The target was the catalytic subunit of bacterial molybdopterin synthase.

Target sequence: MTEAALDLGELLRAVQSPEHGGIACFLGTVRNHHGGREVLRLEYSAYGPMVEAECARIVAEAEARWQVAVALRHRIGRLEIGDTAVAVVAASAHRDEAFVACRHVIEELKRRVPIWKREVFADGTVEWVGSGSAGQLDSGSTGQRDSEFHVTGALGGTSR

Starting minibinder sequence: SRQERIKMTKNSIRFVKEFYDKVKLYFETHAGDLSEAGKKEGRDFLAFNAAEIASLEAELAALQ

In silico complex, binder last:
Amino acid sequence: MTEAALDLGELLRAVQSPEHGGIACFLGTVRNHHGGREVLRLEYSAYGPMVEAECARIVAEAEARWQVAVALRHRIGRLEIGDTAVAVVAASAHRDEAFVACRHVIEELKRRVPIWKREVFADGTVEWVGSGSAGQLDSGSTGQRDSEFHVTGALGGTSR
Amino acid sequence: SRQERIKMTKNSIRFVKEFYDKVKLYFETHAGDLSEAGKKEGRDFLAFNAAEIASLEAELAALQ
């Protein structure tokens, strides 16, 4: 987890290997609306050690299952409209494993990792929004379906 | 409307309490695996979210 803007180039470099022939990426971005209301910004909250532990397990499962390298980063704190909230990259010898692993990691993060978001609306009100229970079903935004994730497995050697 | 604000505030309280409870359980059951920095972060996180719950409950009371 980080409060800094995500650097996709950093994540891409972290999974780079002469053995890899495919990289799949997912970027979750902040939308300007929720439930018919205009959103000004998001605030993500998580307990770092708990999130790191769960994300590390998810990454390790994917790396073992598909022989992939995975890098994952999630922002916390305040995010503006259009900011990238989460990035997942998966690299493998061939593209099929990269796509499958990337999708798996995002879906498991959404299911298993306890990250909550707080939306600040244009009318000045603030609302906590749970994953999938209060309008995360809005179409076209995968970032609101995905739990916030922070794993530096390929970057920091936390992929055990 | 006022009724919509009441509903939103109640939902927020429920979500933050559920989140708080999950983190508290993790903290209590994994304390032996946490660094001193991780323990401090956990105490700070729980205190911050407890204050947020209290703030939301006060907002709800003012709306009702």

All structures and binding outcomes described here were predicted by computation, and none was measured.

Due to p.Val23Thr, in the binder's first helix, the predicted interaction was neither clearly reinforced nor undermined. Val23 had rested against target Tyr47, and the similarly sized threonine kept that contact while also reaching target Met50. The position appeared to tolerate a small polar side chain, and the starting design remained the current lead.

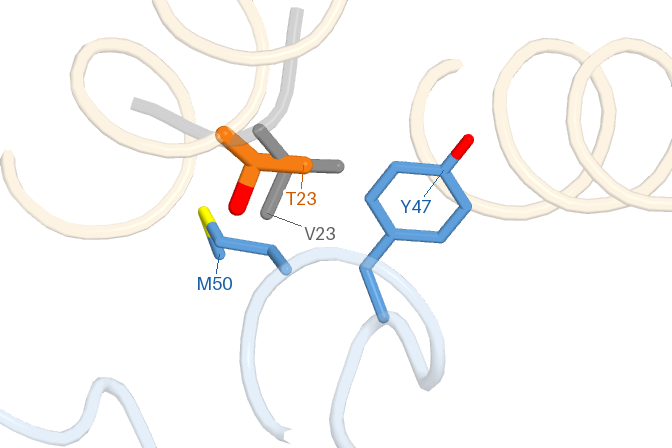
The p.Val23Thr swap, with the old side chain in gray, the new one in orange and target Tyr47 and Met50 in blue. Dashes in these pictures mark polar contacts in a single prediction; the text counts only contacts that most of the models share.

Variant p.Gly38Ile/p.Glu41Ala/p.Glu52Ile had far lower predicted affinity than the current lead and could not be placed reliably on the target. These second-helix residues had all made hydrogen bonds: the Gly38 backbone to target Tyr47, Glu41 to the backbone of target Gly48, and Glu52 to target Trp128. Removing the carboxylates and crowding position 38 were both plausible causes, but their effects could not be separated.

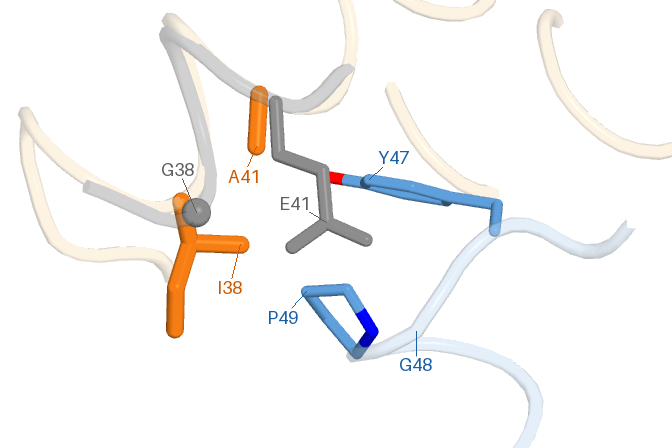
The p.Gly38Ile and p.Glu41Ala swaps laid onto the earlier design's pose, with target Tyr47, Gly48 and Pro49.

For the p.Leu34Lys variant, the predicted binding affinity declined. Leu34, in the loop between the binder's helices, had lain against target Pro49, whereas the lysine design had no dependable bound arrangement. A charged side chain was probably a poor partner for the nonpolar proline ring.

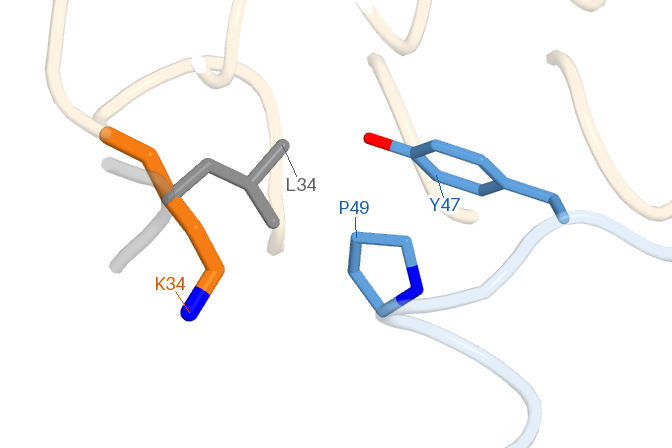
The p.Leu34Lys swap laid onto the earlier design's pose, with target Tyr47 and Pro49.

Due to p.Gly42Leu, the modelled interaction was severely undermined. Gly42, in the binder's second helix, had only grazed target Tyr47, and with leucine there the binder's placement became uncertain. The branched side chain may have fitted badly beside the tyrosine ring, although no reliable contacts were available to confirm this.

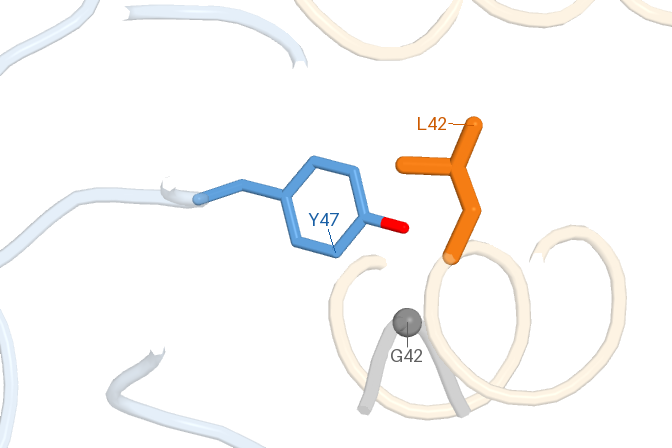
The p.Gly42Leu swap beside target Tyr47.

Variant p.Gly42Phe was similar to the current lead in predicted affinity and was not carried forward. Phe42 settled against target Tyr47 as the binder shifted. Binder Phe48 gained contact with target Trp128, but binder Phe45 lost Tyr47 and binder Phe15 lost target Ala134, suggesting an even trade. Size alone therefore did not explain the leucine result; a flat ring may have been easier to accommodate.

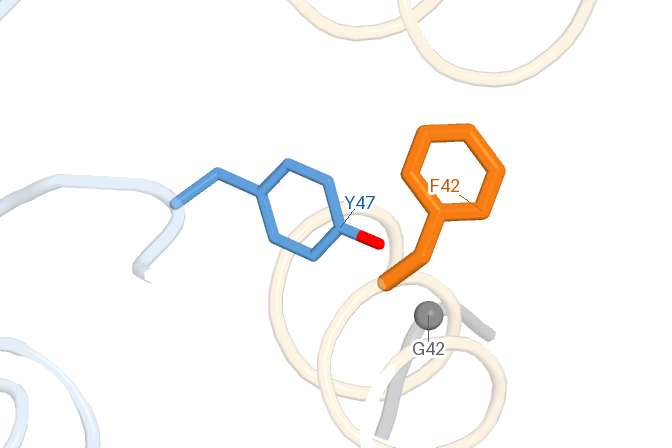
The p.Gly42Phe swap beside target Tyr47.

For the p.Phe45Leu variant, the predicted binding affinity improved greatly, and this design became the current lead. Phe45, in the second helix, had touched target Ala46 and Tyr47, while leucine kept only Tyr47. The binder shifted, and the gains appeared on its first helix: the Phe15 backbone formed a hydrogen bond to target Trp116, Phe19 reached target Trp128, and Lys22 met Trp116. The smaller side chain probably allowed that helix to sit better against the target's tryptophans.

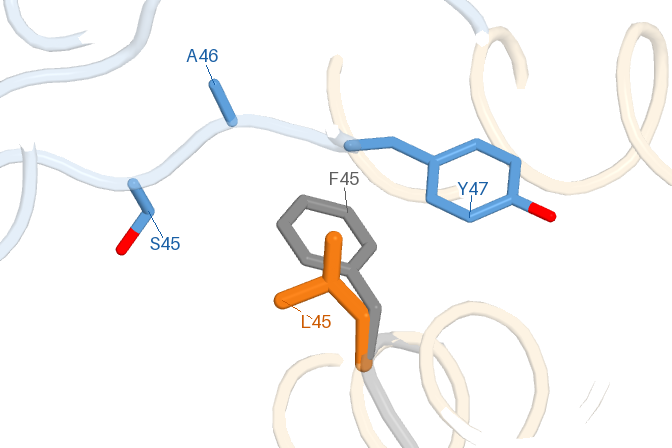
The p.Phe45Leu swap with target Ser45, Ala46 and Tyr47.

Due to p.Arg2Lys/p.Phe19Met/p.Leu34Met, the computed interaction was undermined. Binder position 2 had no lasting target contact with either side chain. In the first helix, Met19 retained the phenylalanine's contacts with target Ser45, Trp116 and Trp128 but lost Ala46. In the loop, Met34 lay against target Tyr47 instead of Pro49. Either change could have contributed to the decline.

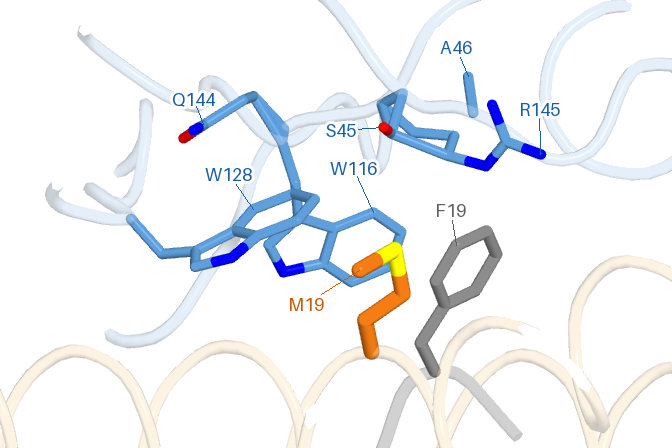
The p.Phe19Met swap with nearby target residues, including Ser45, Ala46, Trp116 and Trp128.

Variant p.Phe19Met alone had a predicted affinity similar to that of the current lead, which was retained. The binder shifted, and methionine again gave up target Ala46 while holding Ser45, Trp116 and Trp128. A flexible nonpolar chain could apparently replace the ring here. By inference, the preceding decline owed more to the accompanying swaps, most plausibly p.Leu34Met.

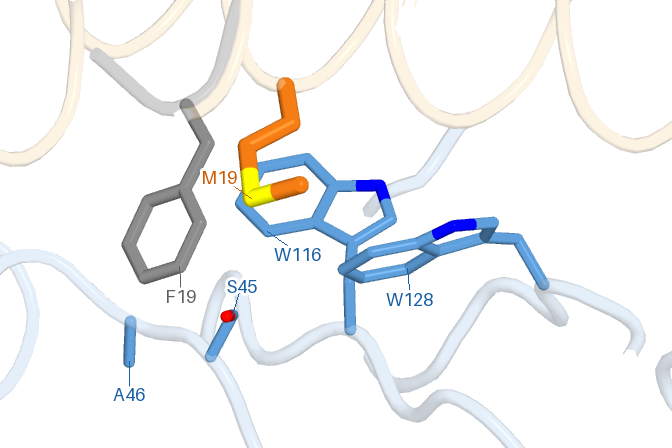
The p.Phe19Met swap with target Ser45, Ala46, Trp116 and Trp128.

For the p.Gly38Glu variant, the expected binding affinity declined. Glu38 preserved the glycine's backbone hydrogen bond to target Tyr47 and added contact with target Pro49, but binder Phe19 lost target Trp128. Placing a carboxylate near the nonpolar proline may have cost more than the added contact returned.

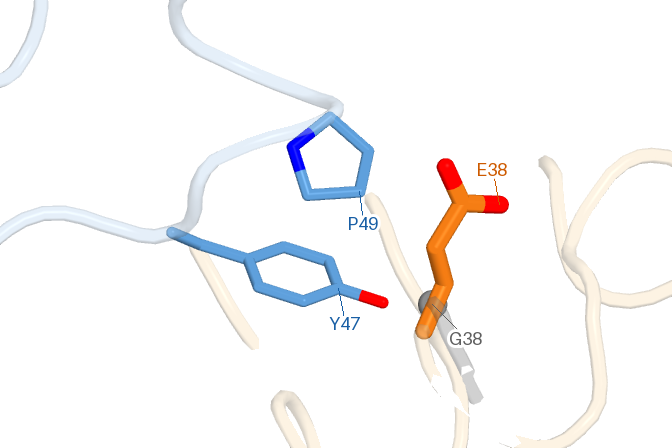
The p.Gly38Glu swap with target Tyr47 and Pro49.

Due to p.Val16Glu/p.Phe27Met/p.Lys39Ile, the predicted interaction was weakened. In the first helix, Glu16 still touched target Trp128, as valine had, and Met27 sat more closely against target Tyr47 than phenylalanine had. Position 39, in the second helix, stayed at the fringe of Tyr47. However, the binder moved, losing the hydrogen bonds from its Ser12 to the Trp128 backbone and from its Phe15 backbone to target Trp116, along with the contact of its Phe19 with Trp128. A charge against the tryptophan ring was a likely cause, although that swap was not tested alone.

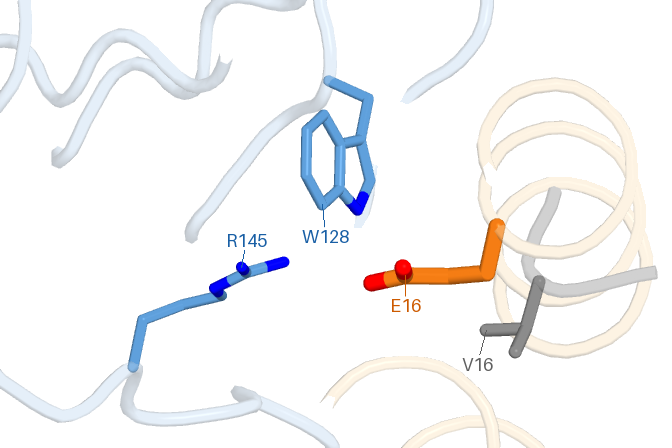
The p.Val16Glu swap with target Trp128 and Arg145.

Variant p.Glu41Asp had far lower computed affinity than the current lead. Glu41 had stretched along target Tyr47 and hydrogen-bonded to the backbone of target Gly48. Aspartate, with the same charge but one methylene fewer, lost that bond and scarcely reached the tyrosine. Binder Phe15 also lost its backbone bond to target Trp116, and binder Phe19 parted from target Trp128. Reach thus appeared to matter at position 41 in a way that charge could not replace.

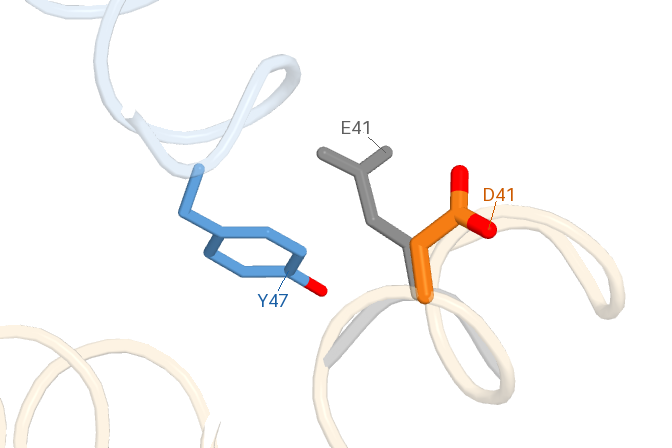
The p.Glu41Asp swap beside target Tyr47, with the old binder laid onto the new pose.

For the p.Val23Tyr/p.Tyr26Trp/p.Gly42Tyr variant, the predicted binding affinity declined sharply, even though each larger side chain touched more of the target. Tyr23 kept target Tyr47, added Met50 and Pro114, and hydrogen-bonded to the Pro114 backbone. Trp26, also in the first helix, added target Ala53 to the tyrosine's contacts with Tyr47, Pro49 and Met50, while Tyr42 pressed against Tyr47. The binder shifted, however, so that its Phe15 lost the backbone bond to target Trp116 and its Phe19 left target Ser45 and Ala46. The combined bulk may have forced a poorer fit, but the contacts alone did not explain so large a decline.

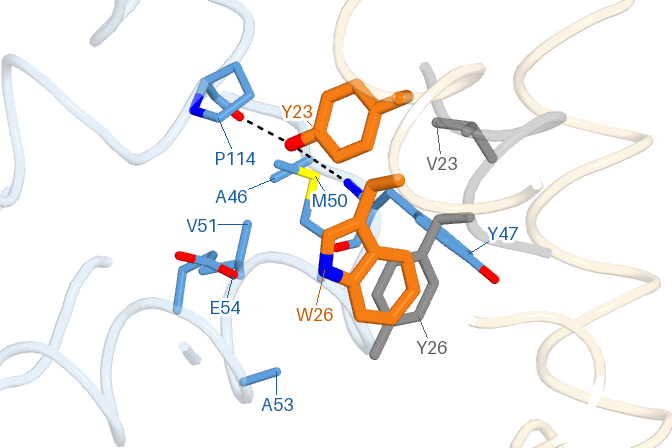
The p.Val23Tyr and p.Tyr26Trp swaps with nearby target residues, including Tyr47, Met50, Ala53 and Pro114.

Due to p.Leu34Val/p.Glu52Arg, the modelled interaction was undermined. Val34 kept the loop's contact with target Pro49. Arg52 formed a salt bridge with target Asp138 in place of the glutamate's hydrogen bond and packing with target Trp128. The second helix gained contacts with target Thr142 and Gln144, but the first lost those of Met8 with target Glu127 and Val16 with Trp128, as well as the Phe15 backbone bond to target Trp116. The salt bridge apparently did not compensate, although a cost from the shorter valine could not be excluded.

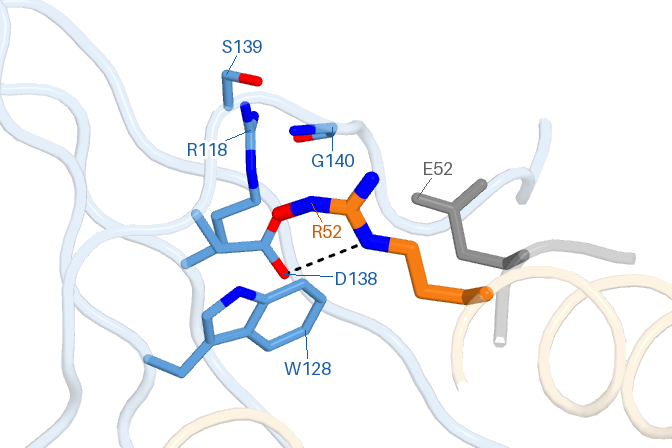
The p.Glu52Arg swap with nearby target residues, including Arg118, Trp128 and Asp138.

Variant p.Phe19Tyr/p.Phe27Met/p.Leu45Phe had lower predicted affinity than the current lead. Tyr19 hydrogen-bonded to the backbone of target Ser45 and Tyr47 and reached Pro114, but no longer touched Trp128. Met27 again rested on target Tyr47, whereas the restored Phe45 met target Ala46 instead of that tyrosine. The binder shifted, and its Phe48 also lost Trp128. Reversing the favorable swap at position 45 offered a plausible explanation, leaving the effect of Tyr19 unresolved.

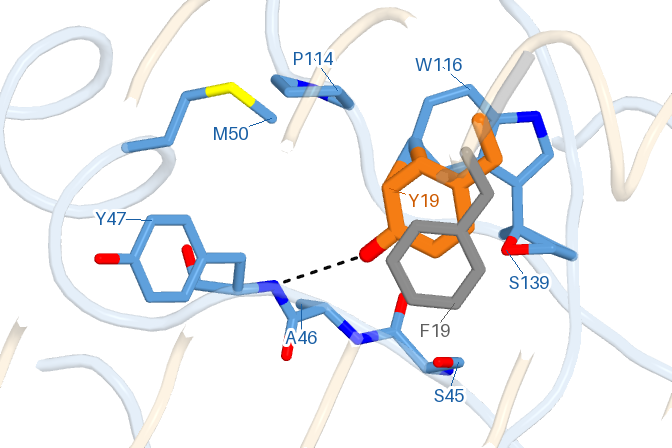
The p.Phe19Tyr swap with nearby target residues, including Ser45, Ala46, Tyr47, Pro114 and Trp116.

For the p.Phe15Ala/p.Phe19Met/p.Val23Thr variant, the predicted binding affinity improved, and all three swaps joined Leu45 in the current lead. Ala15 gave up the phenylalanine's contacts with target Val129 and Gly130 but kept Trp128 and the backbone hydrogen bond to Trp116, which required no large side chain. Met19 held target Ser45 and both tryptophans, and Thr23 stayed on target Tyr47. Elsewhere, binder Met8 gained target Arg37 and Phe121, and binder Lys22 gained target Met50. The swaps at 19 and 23 had each been about neutral alone, so less bulk at 15 may have helped the helix settle, but a joint effect was also possible.

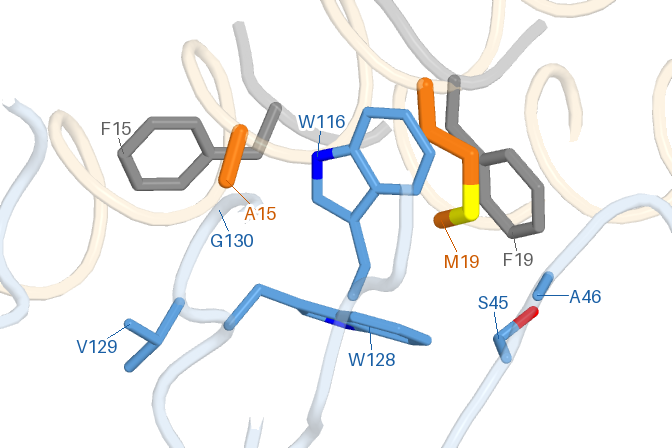
The p.Phe15Ala and p.Phe19Met swaps with target Ser45, Ala46, Trp116, Trp128, Val129 and Gly130.

Due to p.Lys22Ala/p.Leu45Phe/p.Leu56Lys, the computed interaction was weakened. Lys22 had spanned target Met50 and Trp116, whereas alanine reached only Trp116. Phe45 added target Ser45 and Ala46 to the leucine's contact with Tyr47, and position 56, late in the second helix, stayed at the margin of target Trp128. Both the shortening at 22 and the return of phenylalanine at 45, despite its wider contact, could have contributed.

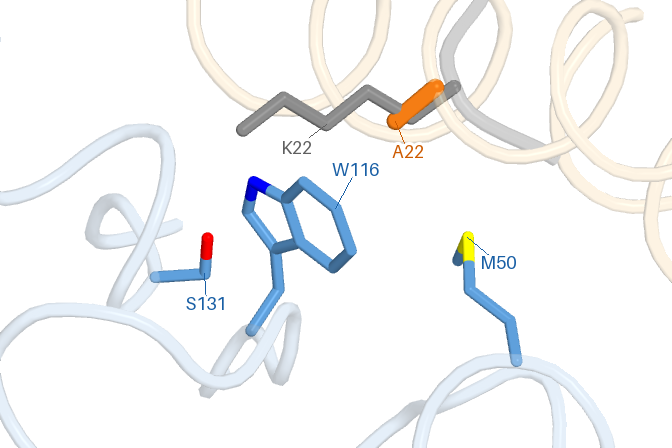
The p.Lys22Ala swap with target Met50, Trp116 and Ser131.

Variant p.Lys22Met/p.Phe27Met had higher predicted affinity than the current lead and replaced it. Met22 kept target Met50 and Trp116 and added Pro114, Met27 turned a glancing contact with target Tyr47 into closer packing, and binder Glu18 gained a hydrogen bond to Trp116. Methionine offered much of lysine's reach without its charge, which probably suited the nonpolar patch facing position 22. Neither swap was tested alone, however, and Met27 had also appeared in two designs that fared worse.

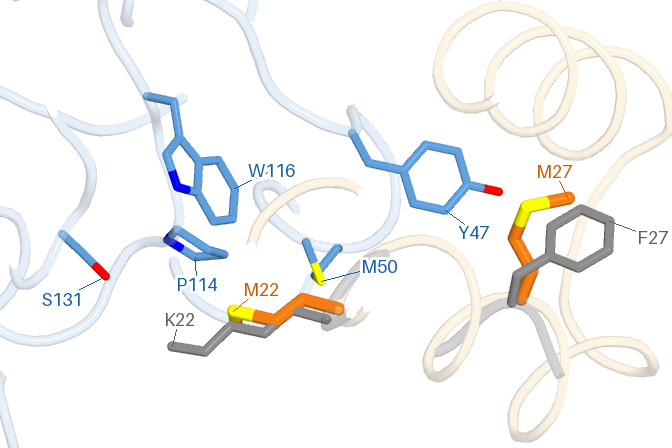
The p.Lys22Met and p.Phe27Met swaps with target Tyr47, Met50, Pro114, Trp116 and Ser131.

This design, p.Phe15Ala/p.Phe19Met/p.Lys22Met/p.Val23Thr/p.Phe27Met/p.Phe45Leu relative to the start, ranked best overall. Its predicted affinity was far higher than that of the starting design, and its interface was modelled with confidence.

Final minibinder sequence: SRQERIKMTKNSIRAVKEMYDMTKLYMETHAGDLSEAGKKEGRDLLAFNAAEIASLEAELAALQ

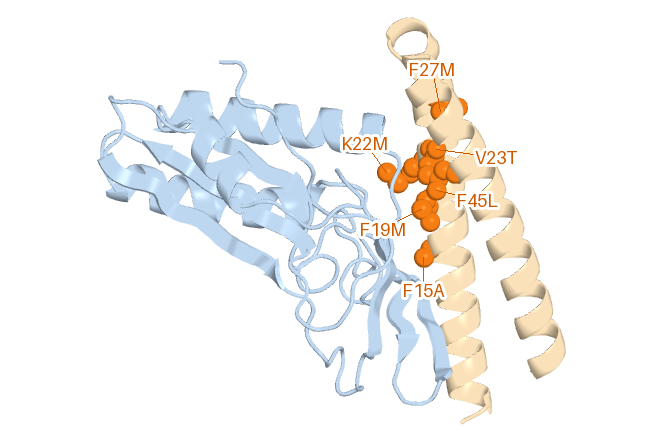
The whole final complex, with the target in pale blue, the binder in pale orange and the side chains that differ from the start as orange spheres.

Overall, the predictions favored a binder that engaged both the target's Trp116 and Trp128 strands and its segment from Tyr47 to Met50. At the tryptophans, the best design used hydrogen bonds from binder Ser12, Glu18, Glu52 and the backbone of position 15, where alanine sufficed, together with nonpolar contacts from Val16, Met19 and Phe48. Binder Met8 extended this surface to target Arg37, Phe121 and Glu127, and a long, uncharged side chain at 22 bridged the two regions. Around target Tyr47, the favored binder residues were a small valine or threonine at 23, tyrosine at 26, methionine at 27, leucine at 34 and glycine at 38. Single swaps most strongly supported leucine over phenylalanine at 45 and a glutamate at 41, long enough to reach the backbone of target Gly48.

The predictions disfavored shortening binder Glu41, placing lysine at 34 or glutamate at 38, and putting leucine at 42. Less directly, designs with combined swaps argued against a charge at 16, alanine at 22, replacing Glu52, and crowding several large aromatic rings around target Tyr47. Added contacts were generally not rewarded when they came at the expense of the existing hold on target Trp116 and Trp128.